User: The target is an MPN domain-containing protein from Sphingobium: MPFQANCELGAVDLYDAQGLLIERITLIGDHHSLAIDLAHLVPRLLACPCRTVILHHSHPSGRAEPSEADIAATRAVAGLLRLFGMQLHDHVIVGAQARFSFRGEGLI
The starting binder is a nanobody: DVQLVESGGGLVQAGGSLGLSCAASGTIDNVIDMGWYRQAPGKQREMVATSIDAGGTNYADSAKGRFTISRDNAKNTVYLQMNSLKPEDTAVYYCNYLSVSRPLRLEDYWGQGTQVTVSS

The predicted pose of the binder on its target:
């Protein structure tokens, strides 16, 4: 079967200054954490007249709490975005019972 | 003011099939994720299948190979085809849309649920 059994799905959503979604960049991670491929991300950031980013991914069978890898990746993305004059508005983890918001929990 | 309307639930014998659908009653901007969740009596709700785009789908281990999520973005509708049903699939099935409203507020929409009962 051509599907990934252990994959976490996520995306980087790029918004313009008016809050309109301009582009979605899909990310594929392992079942423990989201893997972010910066080599694919940077060219898309350069091409987008966007100001604000929301990162999101799902934990299909787990809790919505971020892993240490999720926290580290989030901080790296936030730092990269600042170099482009952009803001990571939030990182949302989607679990079965709850959503975790980095902004809502004060982590960013 | 937007409501999600599920349909397609019911009673089916083990080994049978059901197709669920879920349509939004209005426009939902900036949809992040569409998905199907289920909750059996006395258990926590679990994720069954999610879709962030046509090629970006994920399934719980219990659903892989038997269930297929699909979506019609033009109609803001998400579907779940369930094949080879087992009694342990008995649950209330909920659809979910996760969206971002302006000015970038997370909005979480849930349907009222549709009962799926699989008899042995």
């Amino acid at each position: 079967m051509p599907f990934q059994a252990n994959c976490e799905l996520g995306a980087v959503d790029l918004y313009d200054a008016q809050g309109l979604l301009i582009e979605r960049i899909t990310l594929i991670g392992d079942h423990h954490s989201l893997a972010i491929d910066l080599a694919h991300l940077v060219p898309r950031l350069l091409a987008c007249p966007c100001r604000t980013v929301i990162l999101h991914h799902s934990h299909p069978s787990g809790r919505a709490e971020p892993s240490e890898a999720d926290i580290a990746a989030t901080r790296a993305v936030a730092g990269l975005l600042r170099l482009f004059g952009m803001q990571l508005h939030d990182h949302v983890i989607v679990g079965a019972q709850a959503r975790f918001s980095f902004r809502g929990e004060g982590l960013i | 003011d937007v409501q999600l309307v599920e349909s397609g639930g019911g009673l089916v014998q083990a080994g049978g099939s059901l197709g669920l659908s879920c349509a939004a009653s209005g426009t939902i901007d900036n949809v992040i994720d569409m998905g199907w969740y289920r909750q059996a009596p006395g258990k926590q709700r679990e994720m069954v299948a999610t879709s962030i785009d046509a090629g970006g789908t994920n399934y719980a281990d219990s659903a892989k190979g038997r269930f297929t999520i699909s979506r019609d973005n033009a109609k803001n509708t998400v579907y779940l085809q369930m094949n080879s049903l087992k009694p342990e699939d008995t649950a209330v099935y909920y659809c979910n849309y996760l969206s971002v409203s302006r000015p970038l507020r997370l909005e979480d929409y849930w349907g009222q649920g549709t009962q799926v009962t699989v008899s042995s």
Where do they meet?

Advisor: The site is mainly a set of target strands carrying Leu9, Tyr15, Arg24, Ile54, His56, Val92 and Arg99, plus nearby loops. All three binder CDRs and some framework residues take part, numbered sequentially along the chain. Every structure and outcome here is predicted, not measured. Each variant is compared with the reference, the best design so far.

User: What happens with leucine in place of Ile32 and alanine in place of Gly56?

Advisor: The pair is expected to enhance affinity and becomes the reference. In CDR1, Leu32 still packs against target His56, though the backbone hydrogen bond to Arg24 goes. In CDR2, Ala56 rests on target Leu9, which glycine only grazed, and binder Ile52 now reaches His56. Closer nonpolar packing may explain the gain, but neither mutation can be credited alone.

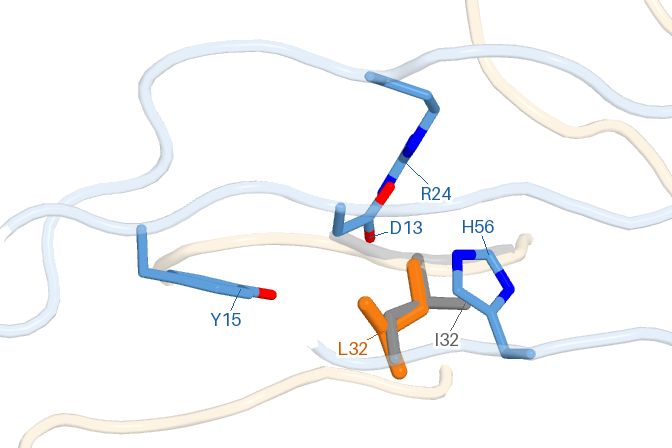
Leucine (orange) in place of Ile32 (gray), with target Asp13, Tyr15, Arg24 and His56 in blue. Here and below, any dashes link polar atoms that lie close in one sampled model; the discussion ignores those that don't recur across predictions.

User: Isoleucine in place of Asp33?

Advisor: This is predicted to be very harmful. The CDR1 aspartate only brushes target Val94, yet the variant has no reliable binding pose. So light a contact doesn't explain the loss.

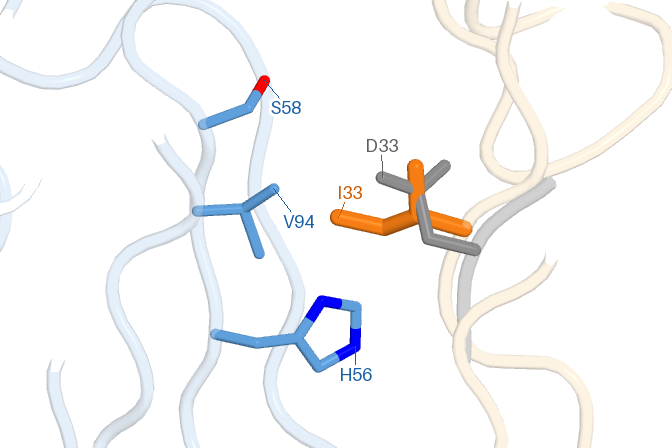
Isoleucine in place of Asp33, with target His56, Ser58 and Val94.

User: Arginine in place of Leu32, with isoleucine in place of Leu104?

Advisor: Together they are expected to reduce affinity. Arg32 trades packing on target His56 for a salt bridge to Asp13, but lies against the like-charged Arg24. In CDR3, Ile104 still packs on target Tyr15, Thr52 and His89 but loses the backbone hydrogen bond to His89. Either mutation could be responsible.

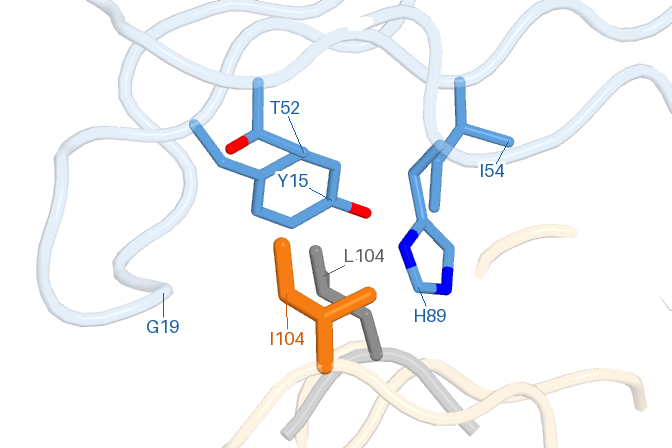
Isoleucine in place of Leu104, with target Tyr15, Thr52 and His89.

User: Aspartate in place of both Asn58 and Arg105?

Advisor: The combination is predicted to be harmless but no better, so the reference stays. In CDR2, Asp58 gives up a hydrogen bond to the backbone of target Cys7, keeps Leu9 and adds Pro60. CDR3 position 105 makes no lasting contact either way, which may be why it tolerates a charge reversal.

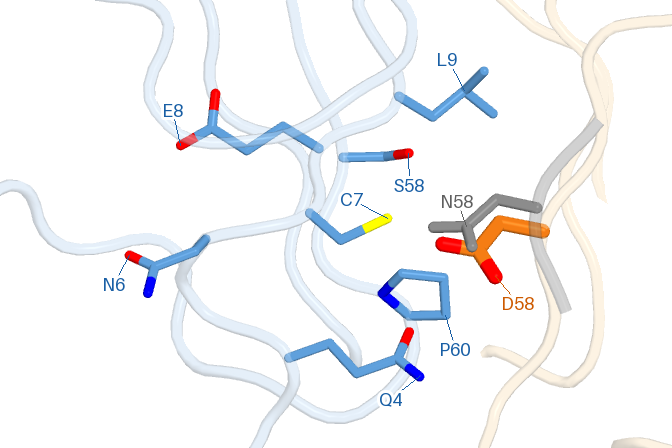
Aspartate in place of Asn58, with target Cys7, Leu9 and Pro60.

User: What about aspartate in place of Leu32?

Advisor: Affinity is expected to drop sharply. Asp32 hardly reaches target Arg24, and both it and binder Ile52 lose their packing on His56. A short, charged side chain seems a poor substitute for nonpolar cover on that ring.

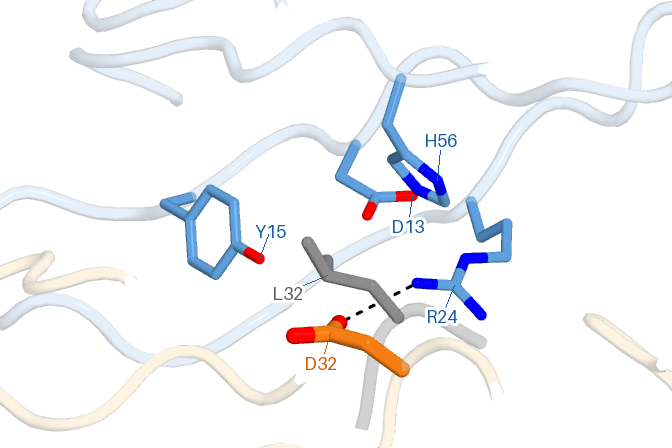
Aspartate in place of Leu32, with target Asp13, Arg24 and His56.

User: Isoleucine in place of Val31?

Advisor: Predicted affinity is essentially unchanged, and valine stays. This CDR1 residue hydrogen-bonds to target Arg24 through its backbone, which either amino acid can do.

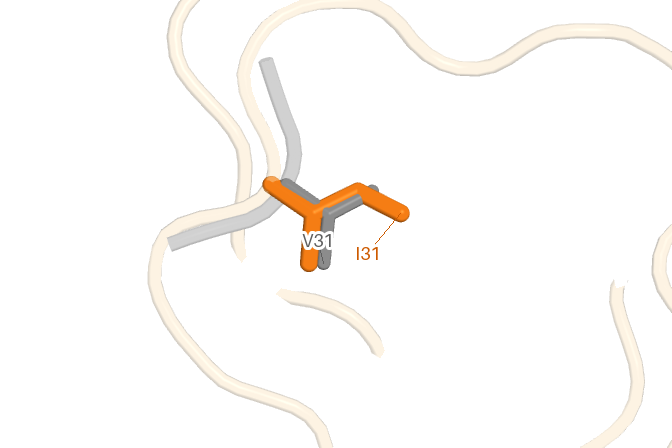
Isoleucine in place of Val31, with no target residue close enough to draw.

User: Tyrosine in place of Asp53, plus isoleucine in place of Val100?

Advisor: This variant is expected to reduce affinity greatly. In the reference, Asp53 in CDR2 skims target Thr26, and Val100 in CDR3 packs on Ile54. With both enlarged, no dependable pose emerges. Crowding is possible, but the two effects can't be separated.

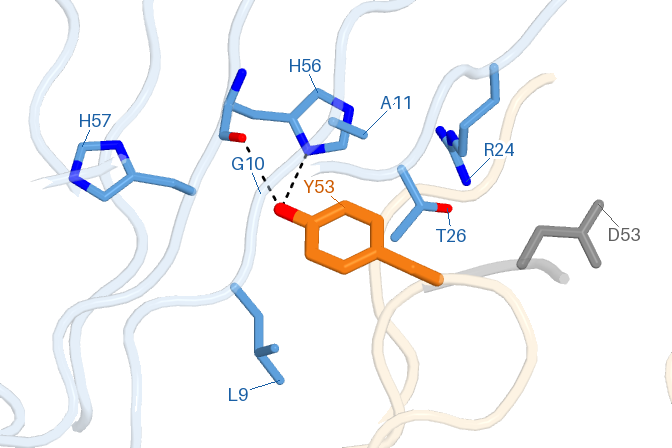
Tyrosine in place of Asp53, with target Ala11, Arg24 and Thr26.

User: Phenylalanine in place of Gly55?

Advisor: That is predicted to be harmful. Neither residue holds a contact from this CDR2 position, but binder Ile52 slips off target His56 and binder Arg45 loses a hydrogen bond to the Ala96 backbone. The loop may need glycine's flexibility.

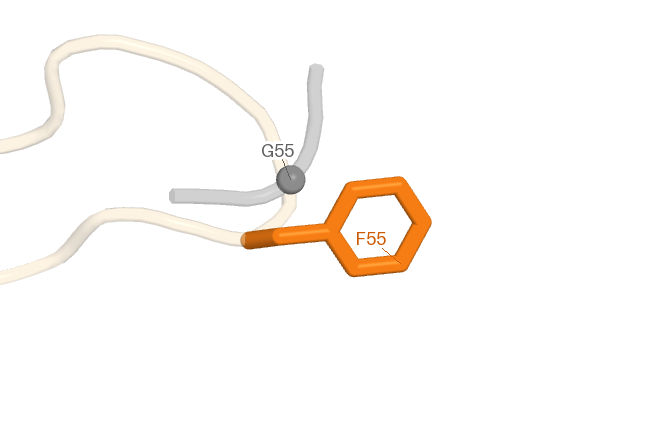
Phenylalanine in place of Gly55, with no target residue close enough to draw.

User: Valine in place of Asn58 and tryptophan in place of Asp108?

Advisor: A large loss of affinity is expected. Asn58 had engaged target Cys7 and Leu9, and Asp108 in CDR3 had formed a salt bridge with Arg99. Neither replacement can make those polar bonds, and the variant finds no convincing pose. Losing the salt bridge is a plausible cause, though valine may contribute.

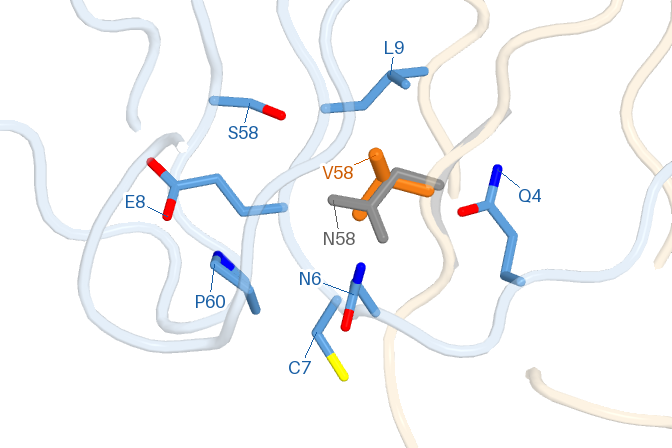
Valine in place of Asn58, laid onto the earlier design's pose, with target Cys7, Leu9 and Pro60.

User: Glutamine in place of Ile52?

Advisor: The mutation is predicted to be severely harmful. Ile52 nestles among target Leu9, Gly10, Arg24 and His56, whereas glutamine leaves the pose uncertain. This enclosed spot probably suits a branched hydrocarbon better than an amide that needs hydrogen-bond partners.

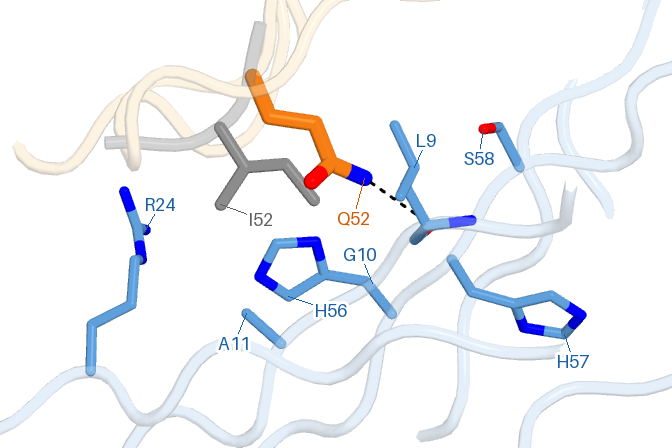
Glutamine in place of Ile52, with target Leu9, Gly10, Arg24 and His56.

User: Phenylalanine in place of Asn30?

Advisor: It is expected to reduce affinity steeply. Asn30 in CDR1 lies against target Tyr15, and with phenylalanine no trustworthy pose is found. The ring may be too bulky here, and it can't hydrogen-bond to the nearby target backbone.

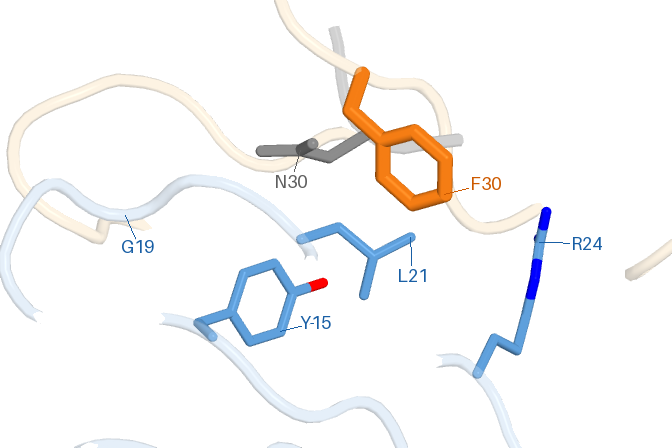
Phenylalanine in place of Asn30, with target Tyr15, Gly19 and Leu21.

User: Tryptophan in place of Leu32?

Advisor: Tryptophan is predicted to be highly harmful. It keeps target His56, adds Ile54 and Val92, and hydrogen-bonds to Asp13, but binder Ile52 loses His56. The large ring may disturb its neighbours, so extra contacts need not mean a better fit.

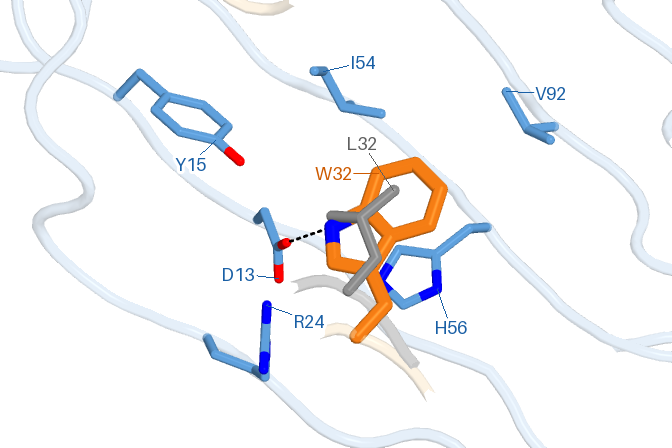
Tryptophan in place of Leu32, with target Asp13, Ile54, His56 and Val92.

User: And asparagine in place of Leu32?

Advisor: Expect affinity to fall a long way. Asn32 hydrogen-bonds to target Asp13, Tyr15 and Arg24 but no longer packs on His56. Those bonds may not repay the cost of stripping water from polar groups.

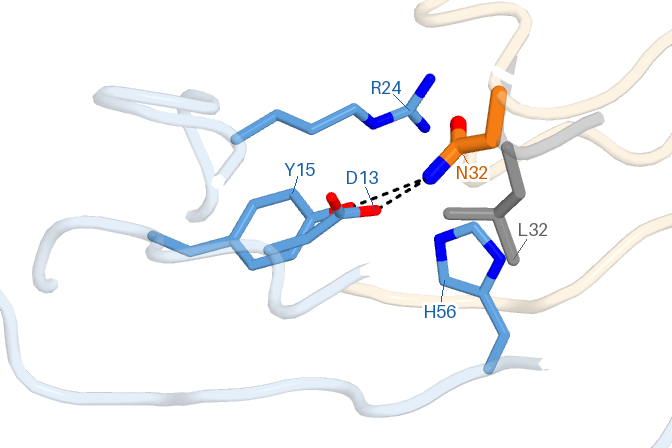
Asparagine in place of Leu32, with target Asp13, Tyr15, Arg24 and His56.

User: Glycine in place of Leu32?

Advisor: Glycine is predicted to be harmful, though less so than aspartate, asparagine or tryptophan. It only grazes target Arg24, and neither it nor binder Ile52 packs on His56. An empty space apparently costs less than a badly matched side chain.

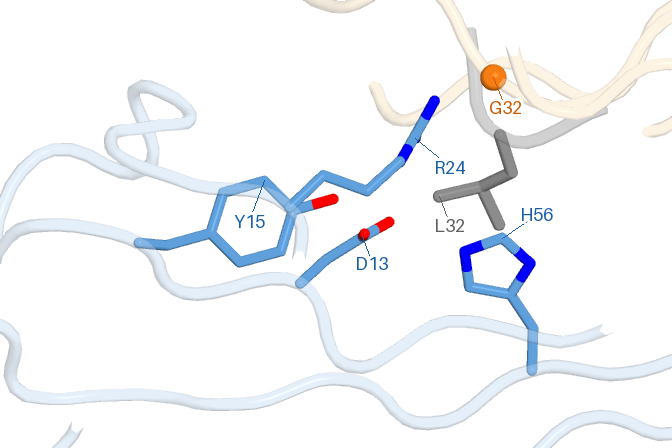
Glycine in place of Leu32, with target Arg24 and His56.

User: Arginine in place of Pro103?

Advisor: This is predicted to be helpful, and it joins Leu32 and Ala56 in the reference. Neither residue makes steady target contact from this CDR3 position. However, binder Arg102 now packs on target Leu20, while binder Asn30 packs on Leu21 and hydrogen-bonds to its backbone. The effect looks indirect, perhaps because removing the rigid proline lets the loop settle.

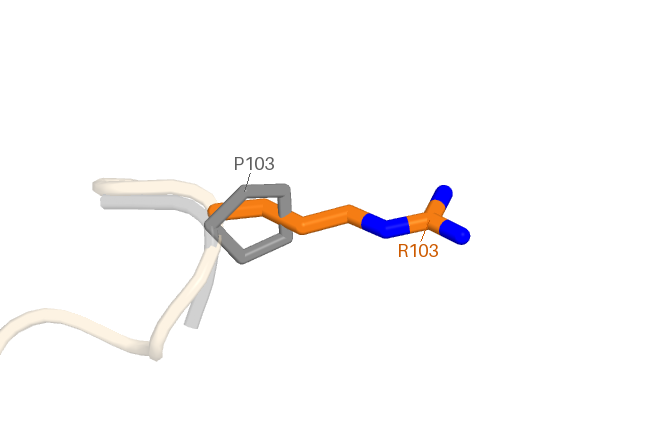
Arginine in place of Pro103, with no target residue close enough to draw.

User: On that reference, what about isoleucine in place of Val31?

Advisor: Again it is predicted to be harmless, with no gain, and isn't kept. The backbone hydrogen bond to target Arg24 persists.

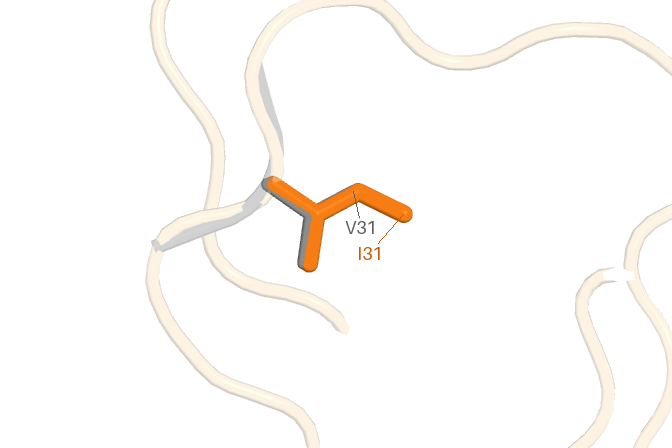
Isoleucine in place of Val31, with no target residue near enough to show.

User: And isoleucine in place of Asp33 on the same reference?

Advisor: It is expected to reduce affinity, though less drastically than before. Aspartate lightly touches target Ser58 and Val94, while isoleucine packs on Val94, and binder Tyr37 loses target Ala96. The added nonpolar contact evidently doesn't compensate, for reasons the contacts leave unclear.

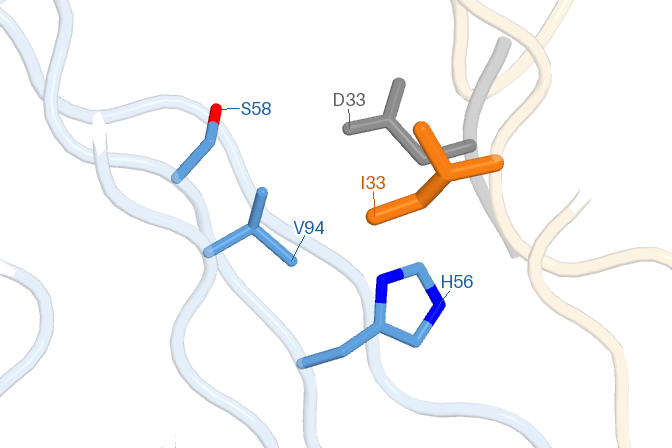
Isoleucine in place of Asp33, with target His56, Ser58 and Val94.

User: Which design comes out best?

Advisor: The one carrying Leu32, Ala56 and Arg103, which has a confidently modelled interface and is expected to enhance affinity greatly over the start: DVQLVESGGGLVQAGGSLGLSCAASGTIDNVLDMGWYRQAPGKQREMVATSIDAGATNYADSAKGRFTISRDNAKNTVYLQMNSLKPEDTAVYYCNYLSVSRRLRLEDYWGQGTQVTVSS

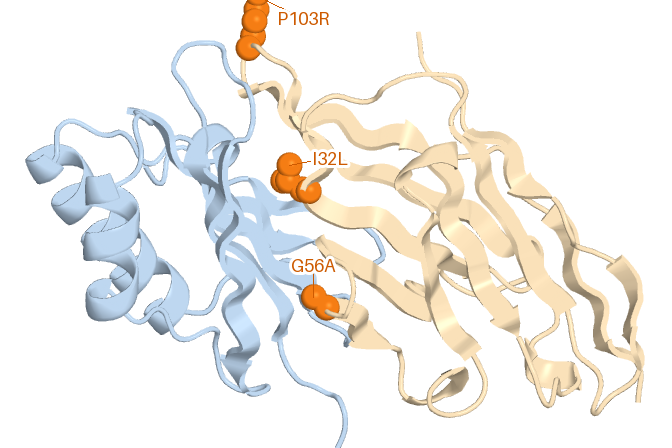
The final complex, with the target pale blue, the binder pale orange and the changed side chains as orange spheres.

User: So what does this target want from a binder?

Advisor: The predictions favor medium-sized aliphatic side chains around target His56 and Leu9: binder Leu32 and Ile52, with a small Ala56 alongside. In CDR3, Val100, Leu104 and Leu106 cover target Tyr15, Ile54, His89 and Val92, while framework Tyr37 and Met47 rest on Ala96 and Pro60. Polar anchors complete the modelled interface, with binder Asn30 bonding to the target backbone at Gly19 and Leu21, and binder Asn96 and Asp108 holding target Arg99.

Away from direct contact, the predictions favor glycine over phenylalanine at binder position 55 and arginine over proline at 103. Position 31 accepts valine or isoleucine. They argue against polar, oversized or missing side chains at 32, glutamine at 52, phenylalanine at 30 and isoleucine at 33. Bulky rings at 53 and 108 are also suspect, although each appears only alongside another mutation.